# Shaping a minibinder for a fungal tautomerase-like protein

How does a small protein grip a surface where oily and charged side chains lie side by side? Burying the former is generally favorable, while burying the latter is costly without polar partners. That is the problem posed by this site, mostly strands and loops, on a tautomerase cis-CaaD-like domain-containing protein from Aspergillaceae.

Target: MKSQRNKPRLLLALYARPKYPESYHYALLITPKITAVQNTKSLRAIKYHVKNTIENIKDRISQPWRFERVVIDDINPEPWLLAGVVIGKVVSQEHVERVFGETPVYQVDDPDKDKALTFDCRSWVVDAVERLQKSDVVSSLLGWETLERRAVEYVEGKKRMGRWNAGQDTSVKLRVPIIDWVTESEITT

Starting 94-residue binder: MRIVDLDLSAEEFRELAEQLEDKYEVKARTESDPEMEALSPNYDVEYFELRNKRTGAIADIDIGSVPDGDALVRIIFNEGDRAMADILDEFENR

Predicted complex (target, then binder):
């Protein structure tokens, strides 16, 4: 029954979309607790999302929606990753992963056309977060509308300041910006 | 030999793929292409061979895609394959 210190963190991660700079790919990450000291080193994460990248299925060009769980040794060089927002502390990683596995994935040819036509990376994350909110496996979890608004505002603010403007000569690699909405403090700039 | 590179939305790619599968038999290729890998860093890349159902003409299609389905497409084909030329001209003129 002792209190768990240094619980893993659940992050909402926003990825750039090359063709749609005003839109993002959404994913959820579980990371260790992020501290100023750890901020100078690699940060391991587990990524959870859905994707519909091209897949060869029986010599056909296919684009099925599918859930992906991927271990990332260091998020800082992770391609397209713009920012992470700590949205809660993980009480039970096993249960959180069970919720992700049970969160439905829909296909374009599903008979429920409302779901088939509207399903994407964002809608899966919304559904997953709402399912987590109904259980106590992630503490401090805010409502989705608030989480999304704050995450997008964080990324847009960084964009306005030129964070990802290419062509700068730099010998110092930038780290992924991370803000913690539980504490309302930026961990990595 | 003609090379066509396209930068397509997910919907545009779906349209292209439908037209290609209508006229071509598709077969996966397992060997990567270093040039395509260099043009599509950080994409999920798949390689296919297309064989014209009517003439037997062979083309290669290399597809790099991102989790939301947008795609970078490279098609390498013989200029004499009129079906391929007609399909790709439609997309290049958009």
């Amino acid at each position: 029954m002792k209190s768990q210190r240094n619980k893993p963190r659940l992050l909402l991660a926003l990825y750039a979309r090359p063709k749609y700079p005003e839109s993002y790919h959404y994913a959820l990450l579980i990371t260790p607790k992020i501290t100023a000291v750890q901020n100078t080193k690699s940060l391991r994460a587990i990524k959870y999302h859905v994707k519909n990248t091209i897949e060869n299925i029986k010599d056909r060009i296919s684009q099925p929606w599918r859930f992906e769980r991927v271990v990332i040794d260091d998020i800082n060089p992770e391609p397209w990753l713009l920012a992470g927002v700590v949205i809660g502390k993980v009480v039970s990683q096993e249960h959180v992963e069970r919720v992700f596995g049970e969160t439905p994935v829909y296909q374009v040819d599903d008979p429920d056309k409302d779901k088939a036509l509207t399903f994407d990376c964002r809608s899966w994350v919304v559904d997953a977060v709402e399912r987590l909110q109904k259980s106590d496996v992630v503490s401090s979890l805010l409502g989705w509308e608030t989480l999304e608004r704050r995450a997008v505002e964080y990324v847009e603010g960084k964009k306005r300041m030129g964070r990802w403007n290419a062509g700068q000569d730099t010998s110092v690699k930038l780290r992924v910006p991370i803000i913690d909405w539980v504490t309302e403090s930026e961990i990595t700039t | 030999m003609r090379i066509v590179d396209l930068d397509l939305s997910a919907e545009e790619f779906r349209e292209l793929a439908e037209q290609l599968e209508d006229k071509y038999e598709v077969k996966a290729r397992t060997e990567s292409d270093p040039e395509m890998e260099a043009l599509s860093p950080n994409y999920d890349v798949e390689y296919f061979e297309l064989r014209n159902k009517r003439t037997g003409a062979i083309a290669d299609i290399d597809i790099g895609s991102v989790p939301d389905g947008d795609a970078l497409v490279r098609i390498i084909f013989n200029e004499g394959d009129r079906a391929m030329a007609d399909i790709l001209d439609e997309f290049e003129n958009r």

All structures and outcomes here are computed predictions, plausible but untested by experiment. Each round alters the best binder so far, called the parent. Substitutions and numbered positions always refer to the binder.

## Round 1: D7E, E21N

Problem: What follows from lengthening a strand acid and neutralizing a helix acid?

Solution: The pair is expected to enhance affinity and becomes the parent. Binder Glu7 keeps the salt bridge to target Lys19. Position 21 trades its salt bridge with target Arg60 for packing, still hydrogen-bonding to target Ile61's backbone. Binder Ala17 and Leu20 now meet that isoleucine, suggesting a better-seated helix.

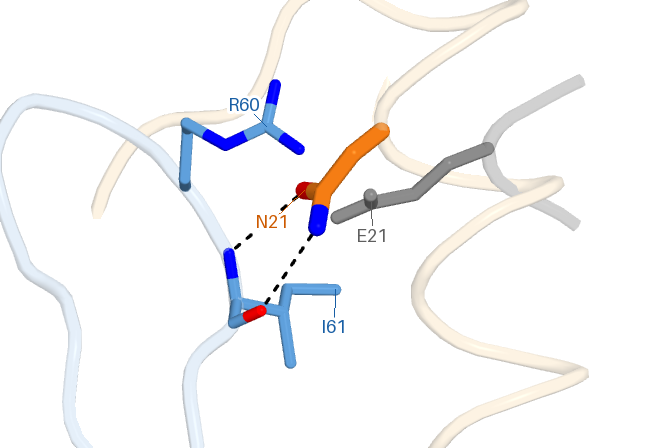
E21N beside target Arg60 and Ile61, with the old side chain gray, the new orange and the target blue. Throughout, dashed lines are the polar contacts of just the one model drawn; the text follows the consensus of the predictions, so the two can differ.

## Round 2: E46I, F48R, I63V

Problem: Can the sheet exchange an acid, a ring and an isoleucine for isoleucine, arginine and valine?

Solution: The variant comes out far behind in the prediction. Binder Arg48 hydrogen-bonds to target Asn56 but abandons target Ile54 and Ile61. Lost hydrophobic cover is a plausible cause, though no substitution is isolated.

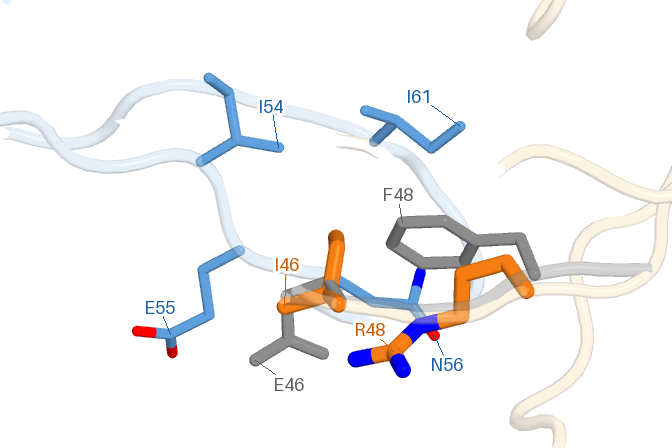
F48R and E46I with target Ile54, Glu55, Asn56 and Ile61.

## Round 3: Y43W, F48I

Problem: What about a larger loop ring and a smaller strand hydrophobe?

Solution: Together they are predicted to destabilize the complex greatly. Binder Trp43 only grazes target Trp80, and binder Ile48 misses target Ile54. Oiliness apparently cannot replace fit.

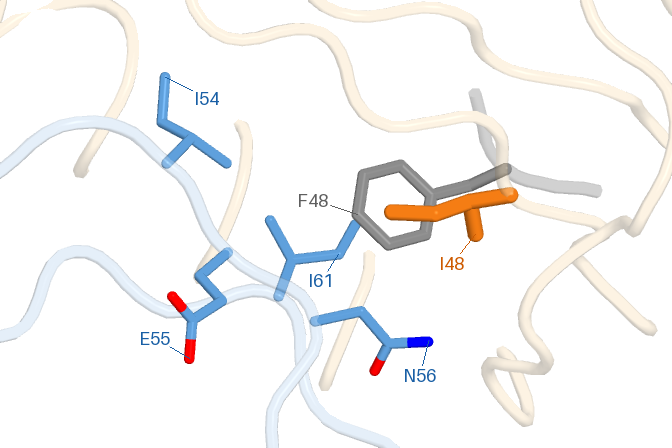
F48I with target Ile54, Glu55, Asn56 and Ile61.

## Round 4: Y43M, D68Y, D70V

Problem: Suppose a loop tyrosine becomes methionine while two acids lose their charge?

Solution: Expected affinity falls. Binder Tyr68 reaches additional target residues, including Trp65 and Asp120, but positions 68 and 70 lose hydrogen bonds to target His25 and Tyr20. Positions 42 and 43 also release target Trp80.

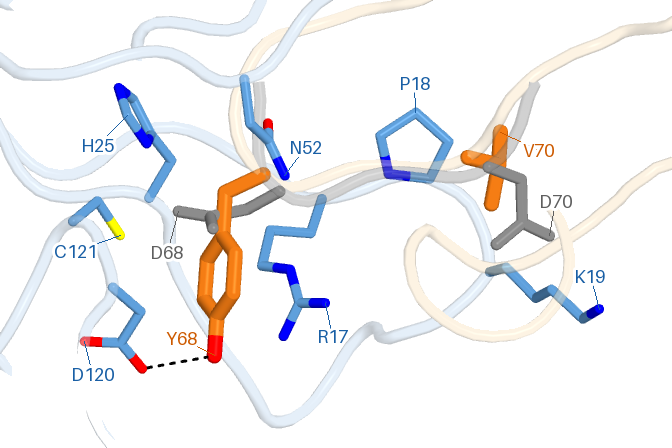
D68Y and D70V among target Arg17, Lys19, His25 and Asp120.

## Round 5: A10S, V26I, S65V

Problem: How much do three small enlargements matter?

Solution: They are expected to reduce affinity sharply. Binder Val65 lacks the hydroxyl that bonds to target Ile54's backbone, a likely cost. Binder Ile26 loses target Asp59, while position 10 stays peripheral.

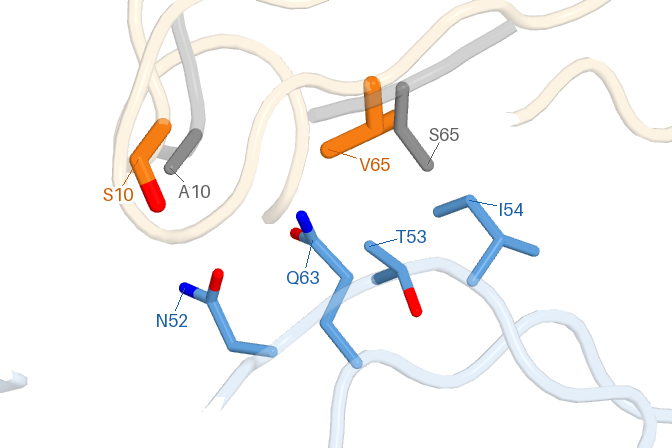
S65V and A10S with target Asn52, Thr53, Ile54 and Gln63.

## Round 6: F13L, N21D, N42I

Problem: How do leucine and aspartate in the helix fare alongside a loop isoleucine?

Solution: The prediction puts them far behind. Binder Asp21 forms a salt bridge with target Arg60, but the hydrogen bonds from position 21 to target Ile61 and from 42 to target Trp80 disappear. Positions 13 and 20 also leave that isoleucine. Charge pairing seems insufficient compensation.

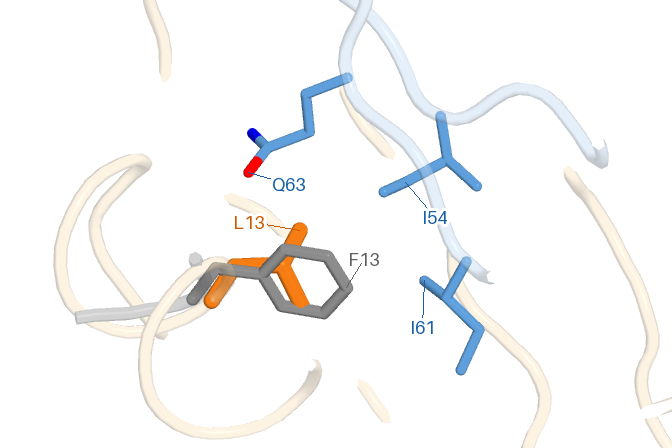
F13L with target Ile54, Ile61 and Gln63.

## Round 7: A17V, S65N

Problem: Is there room to enlarge a helix alanine and a strand serine?

Solution: The pair is predicted to destabilize the complex. Both positions keep their partners, but binder Phe13 loses target Ile61, and binder Asp68 its bond to target His25. Added bulk may shift the neighbors.

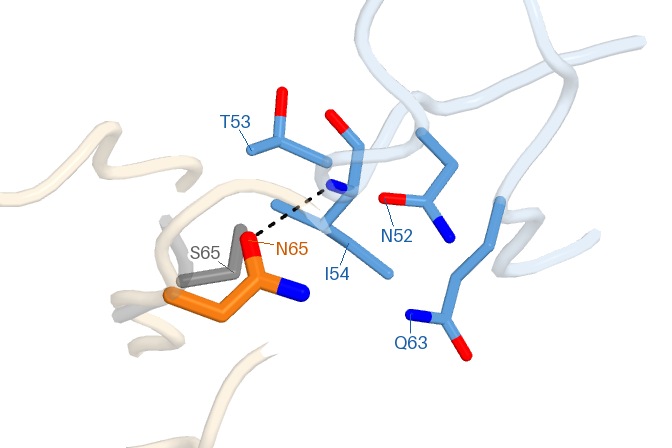
S65N with target Asn52, Thr53, Ile54 and Gln63.

## Round 8: N21M, V26H

Problem: What if a helix position turns oily and a strand position polar?

Solution: This design falls far behind in the prediction. In the parent, both positions touch target Ile61. The variant cannot be placed reliably, so its contacts offer no explanation.

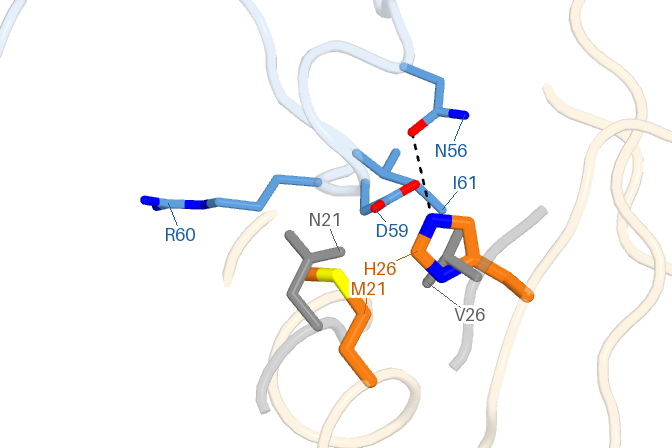
V26H and N21M with target Asn56, Asp59, Arg60 and Ile61.

## Round 9: A17M, L50F, D70M

Problem: What do three larger, nonpolar side chains bring?

Solution: Predicted affinity drops steeply. The substitutions replace a small alanine against target Ile61, a leucine near it and an acid bonded to target Tyr20. Crowding is conceivable, but the modelled arrangement is too uncertain to tell.

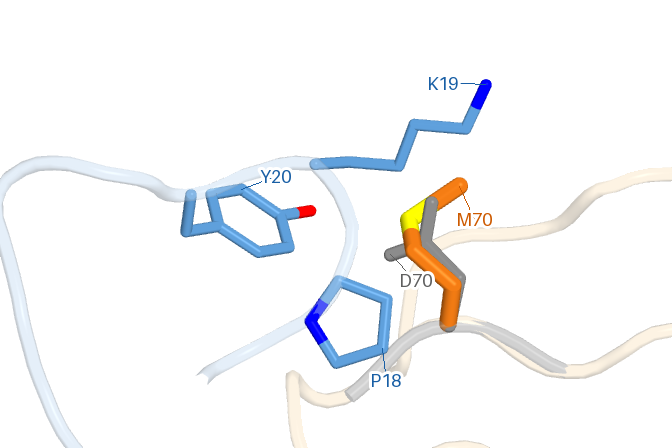
D70M, overlaid on the parent's pose, with target Pro18, Lys19 and Tyr20.

## Round 10: I61M, S65Q

Problem: Does the fourth strand benefit from longer side chains?

Solution: Strong destabilization is predicted. Binder Met61 reaches target Ile61, and binder Gln65 retains the bond to target Ile54. However, binder Phe48 loses target Ile61, so new packing may come at the expense of old.

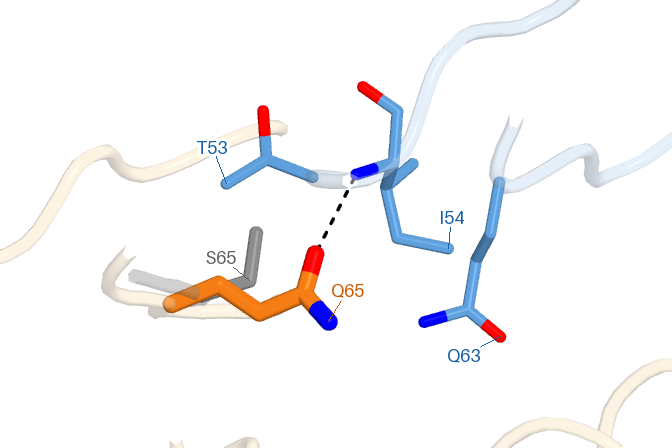
S65Q with target Thr53, Ile54 and Gln63.

## Round 11: E7D, E46I, D68G

Problem: What happens when one acid shortens and two disappear?

Solution: The prediction is about level, and the parent stays. Binder Asp7 loses the salt bridge to target Lys19, and binder Gly68 keeps only a backbone bond to target Asn52. Binder Ile46 adds packing against target Glu55, perhaps compensating.

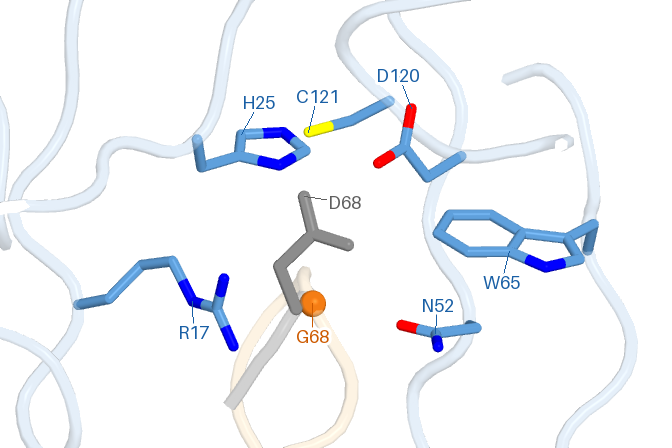
D68G among target Arg17, His25, Asn52 and Cys121.

## Round 12: L50F, V66E

Problem: How does the sheet take a new ring and a new charge?

Solution: The combination is expected to reduce affinity. Binder Phe50 reaches target Ile61, and binder Glu66 pairs with target Arg17. Yet position 66 leaves target Pro18 and Trp80, and the binder's 42–43 loop loses contacts with that tryptophan, possibly outweighing the gains.

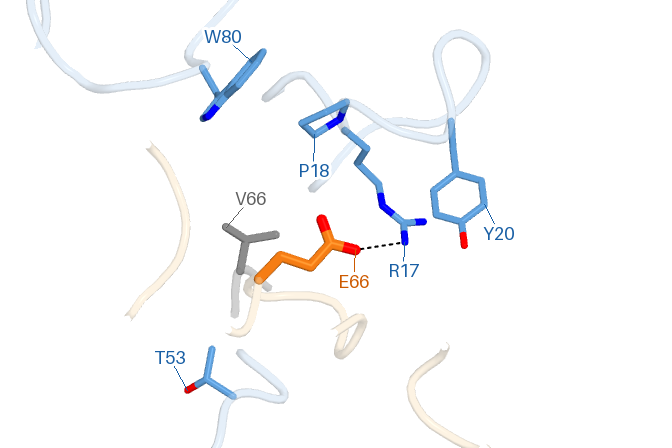
V66E among target Arg17, Pro18 and Trp80.

## Round 13: F13V, R14T, N21M

Problem: Can the helix accept three substitutions at once?

Solution: Predicted affinity is essentially unchanged, and none is kept. Binder Val13 largely withdraws, while binder Thr14 hydrogen-bonds to target Gln63. Binder Met21 still lies against target Arg60 and Ile61 without the hydrogen bond, which thus appears dispensable here.

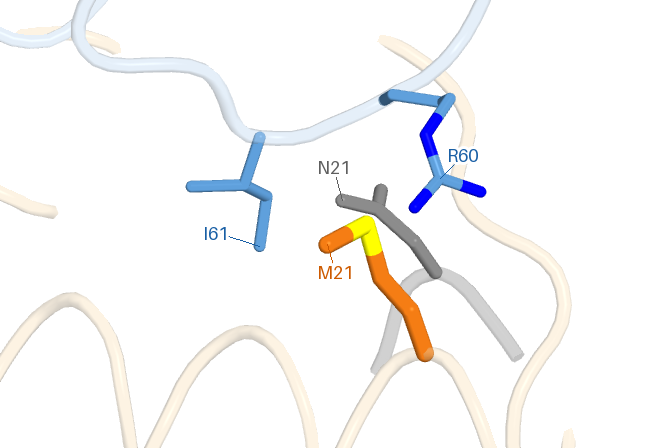
N21M with target Arg60 and Ile61.

## Round 14: D44H, V45I

Problem: What do adjacent histidine and isoleucine do in the third strand?

Solution: They are predicted to stabilize the complex, and both carry forward. Binder His44 still touches target Thr53 but moves its hydrogen bond to target Ile54's backbone, and binder Ser65 gains packing on that isoleucine. Position 45 makes no lasting contact, so any contribution is probably indirect.

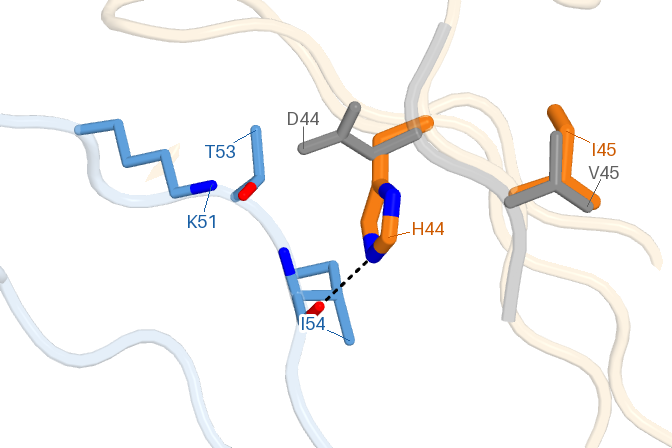
D44H and V45I with target Lys51, Thr53 and Ile54.

## Round 15: E7D, F13M

Problem: Does a shorter acid, with a flexible chain replacing a helix ring, shift the balance?

Solution: The variant roughly ties in the prediction, leaving the parent in place. Binder Asp7 maintains the salt bridge to target Lys19. Binder Met13 keeps target Ile54 and exchanges target Ile61 for Gln63, apparently an even trade.

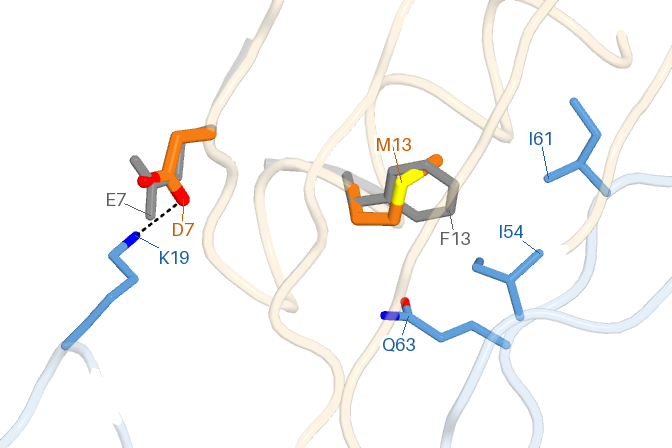
F13M and E7D with target Lys19, Ile54, Ile61 and Gln63.

## Round 16: F13M, H44E, V66T

Problem: What if that methionine arrives with glutamate and threonine in the sheet?

Solution: The trio comes out ahead in the prediction and becomes the parent. Binder Glu44 forms a salt bridge with target Lys51 and a hydrogen bond with Thr53, despite the nearby negative charge of target Glu68. Position 66 moves from target Pro18 to Trp80, and binder Asp68 pairs with target Arg17. Since F13M belongs to round 15's tie, the sheet substitutions seem likelier contributors.

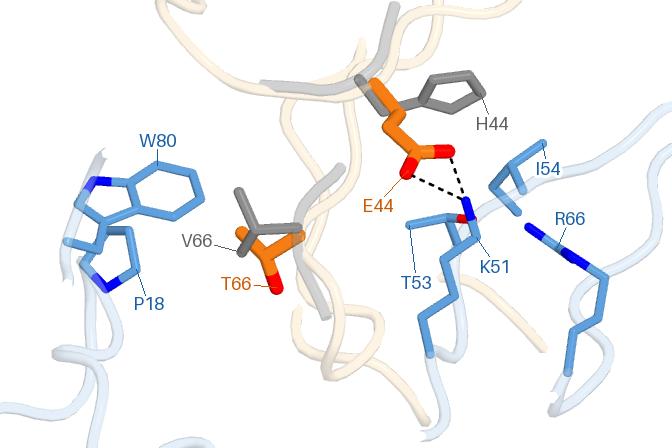
H44E and V66T among target Pro18, Lys51, Thr53 and Trp80.

## Round 17: R14Q, N21Q

Problem: How do two glutamines suit the helix?

Solution: Expected affinity holds about steady, and the parent remains. Position 14 largely relinquishes target Gln63 and Val108, while binder Gln21 preserves the bond to target Ile61's backbone. Either amide seems able to serve there.

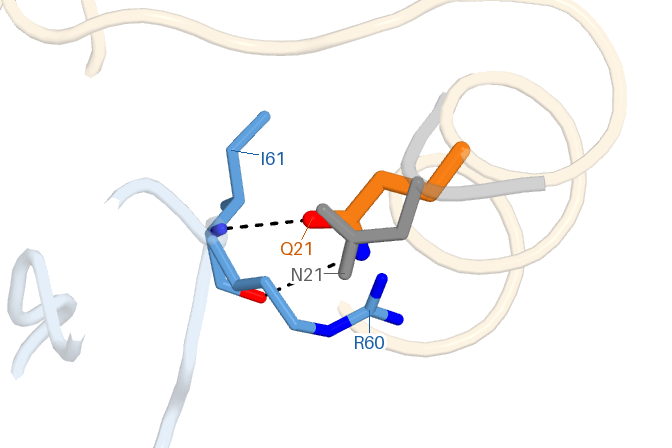
N21Q with target Arg60 and Ile61.

## Round 18: L50K, I61W

Problem: What comes of placing lysine and tryptophan in the sheet?

Solution: The design comes out behind in the prediction. Binder Lys50 reaches target Ile61, binder Trp61 finds no consistent partner, and binder Pro67 loses target Lys51. These contacts do not clearly explain the decline.

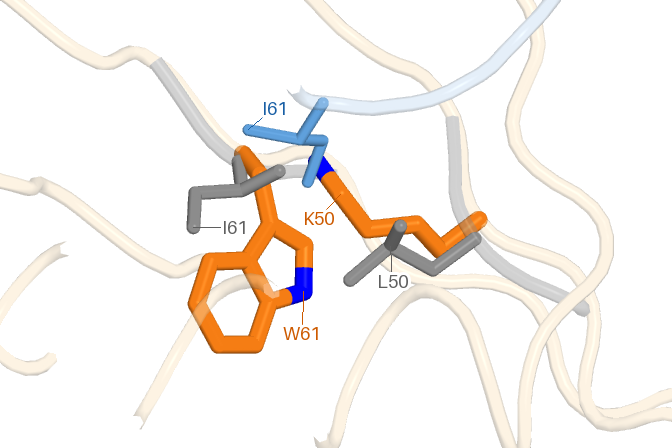
L50K and I61W with target Ile61.

## What this target wants

The best design comes from round 16 and finishes far ahead of the start in the prediction, with a confidently modelled interface. It carries D7E, F13M, E21N, D44E, V45I and V66T.

Final binder: MRIVDLELSAEEMRELAEQLNDKYEVKARTESDPEMEALSPNYEIEYFELRNKRTGAIADIDIGSTPDGDALVRIIFNEGDRAMADILDEFENR

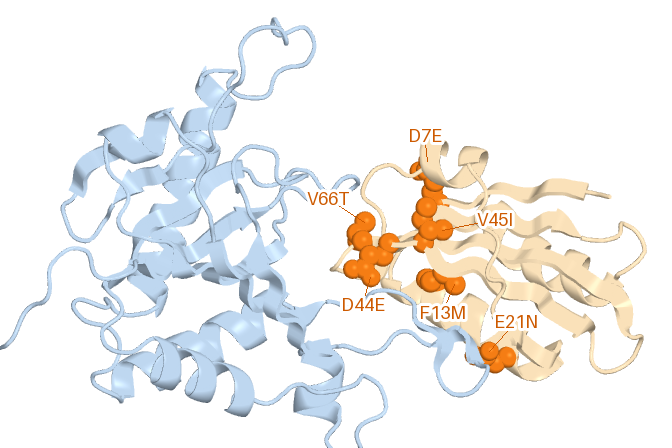
The final complex, with the target pale blue, the binder pale orange and side chains that differ from the start as orange spheres.

The predictions favor hydrophobic cover over target Ile54 and Ile61, supplied by binder Phe48, Ile63, Val26, Leu20, a small Ala17 and methionine or phenylalanine at 13. Beside this patch, they favor a neutral residue at 21 and a compact serine at 65, which bonds to the target backbone.

Farther out, they favor binder Glu44 facing target Lys51, an acid at 7 facing target Lys19, and binder Asn42, Tyr43 and Thr66 against target Trp80. Binder Asp68 and Asp70 complement target Arg17, although glycine at 68 is tolerated in one combination.

The predictions disfavor combinations that replace binder Phe48 or Ser65, enlarge positions 17, 50 or 61, or loosen the hold on target Trp80. Because substitutions arrive in groups, these preferences remain inferences, but a new salt bridge appears to help only when the surrounding packing largely survives.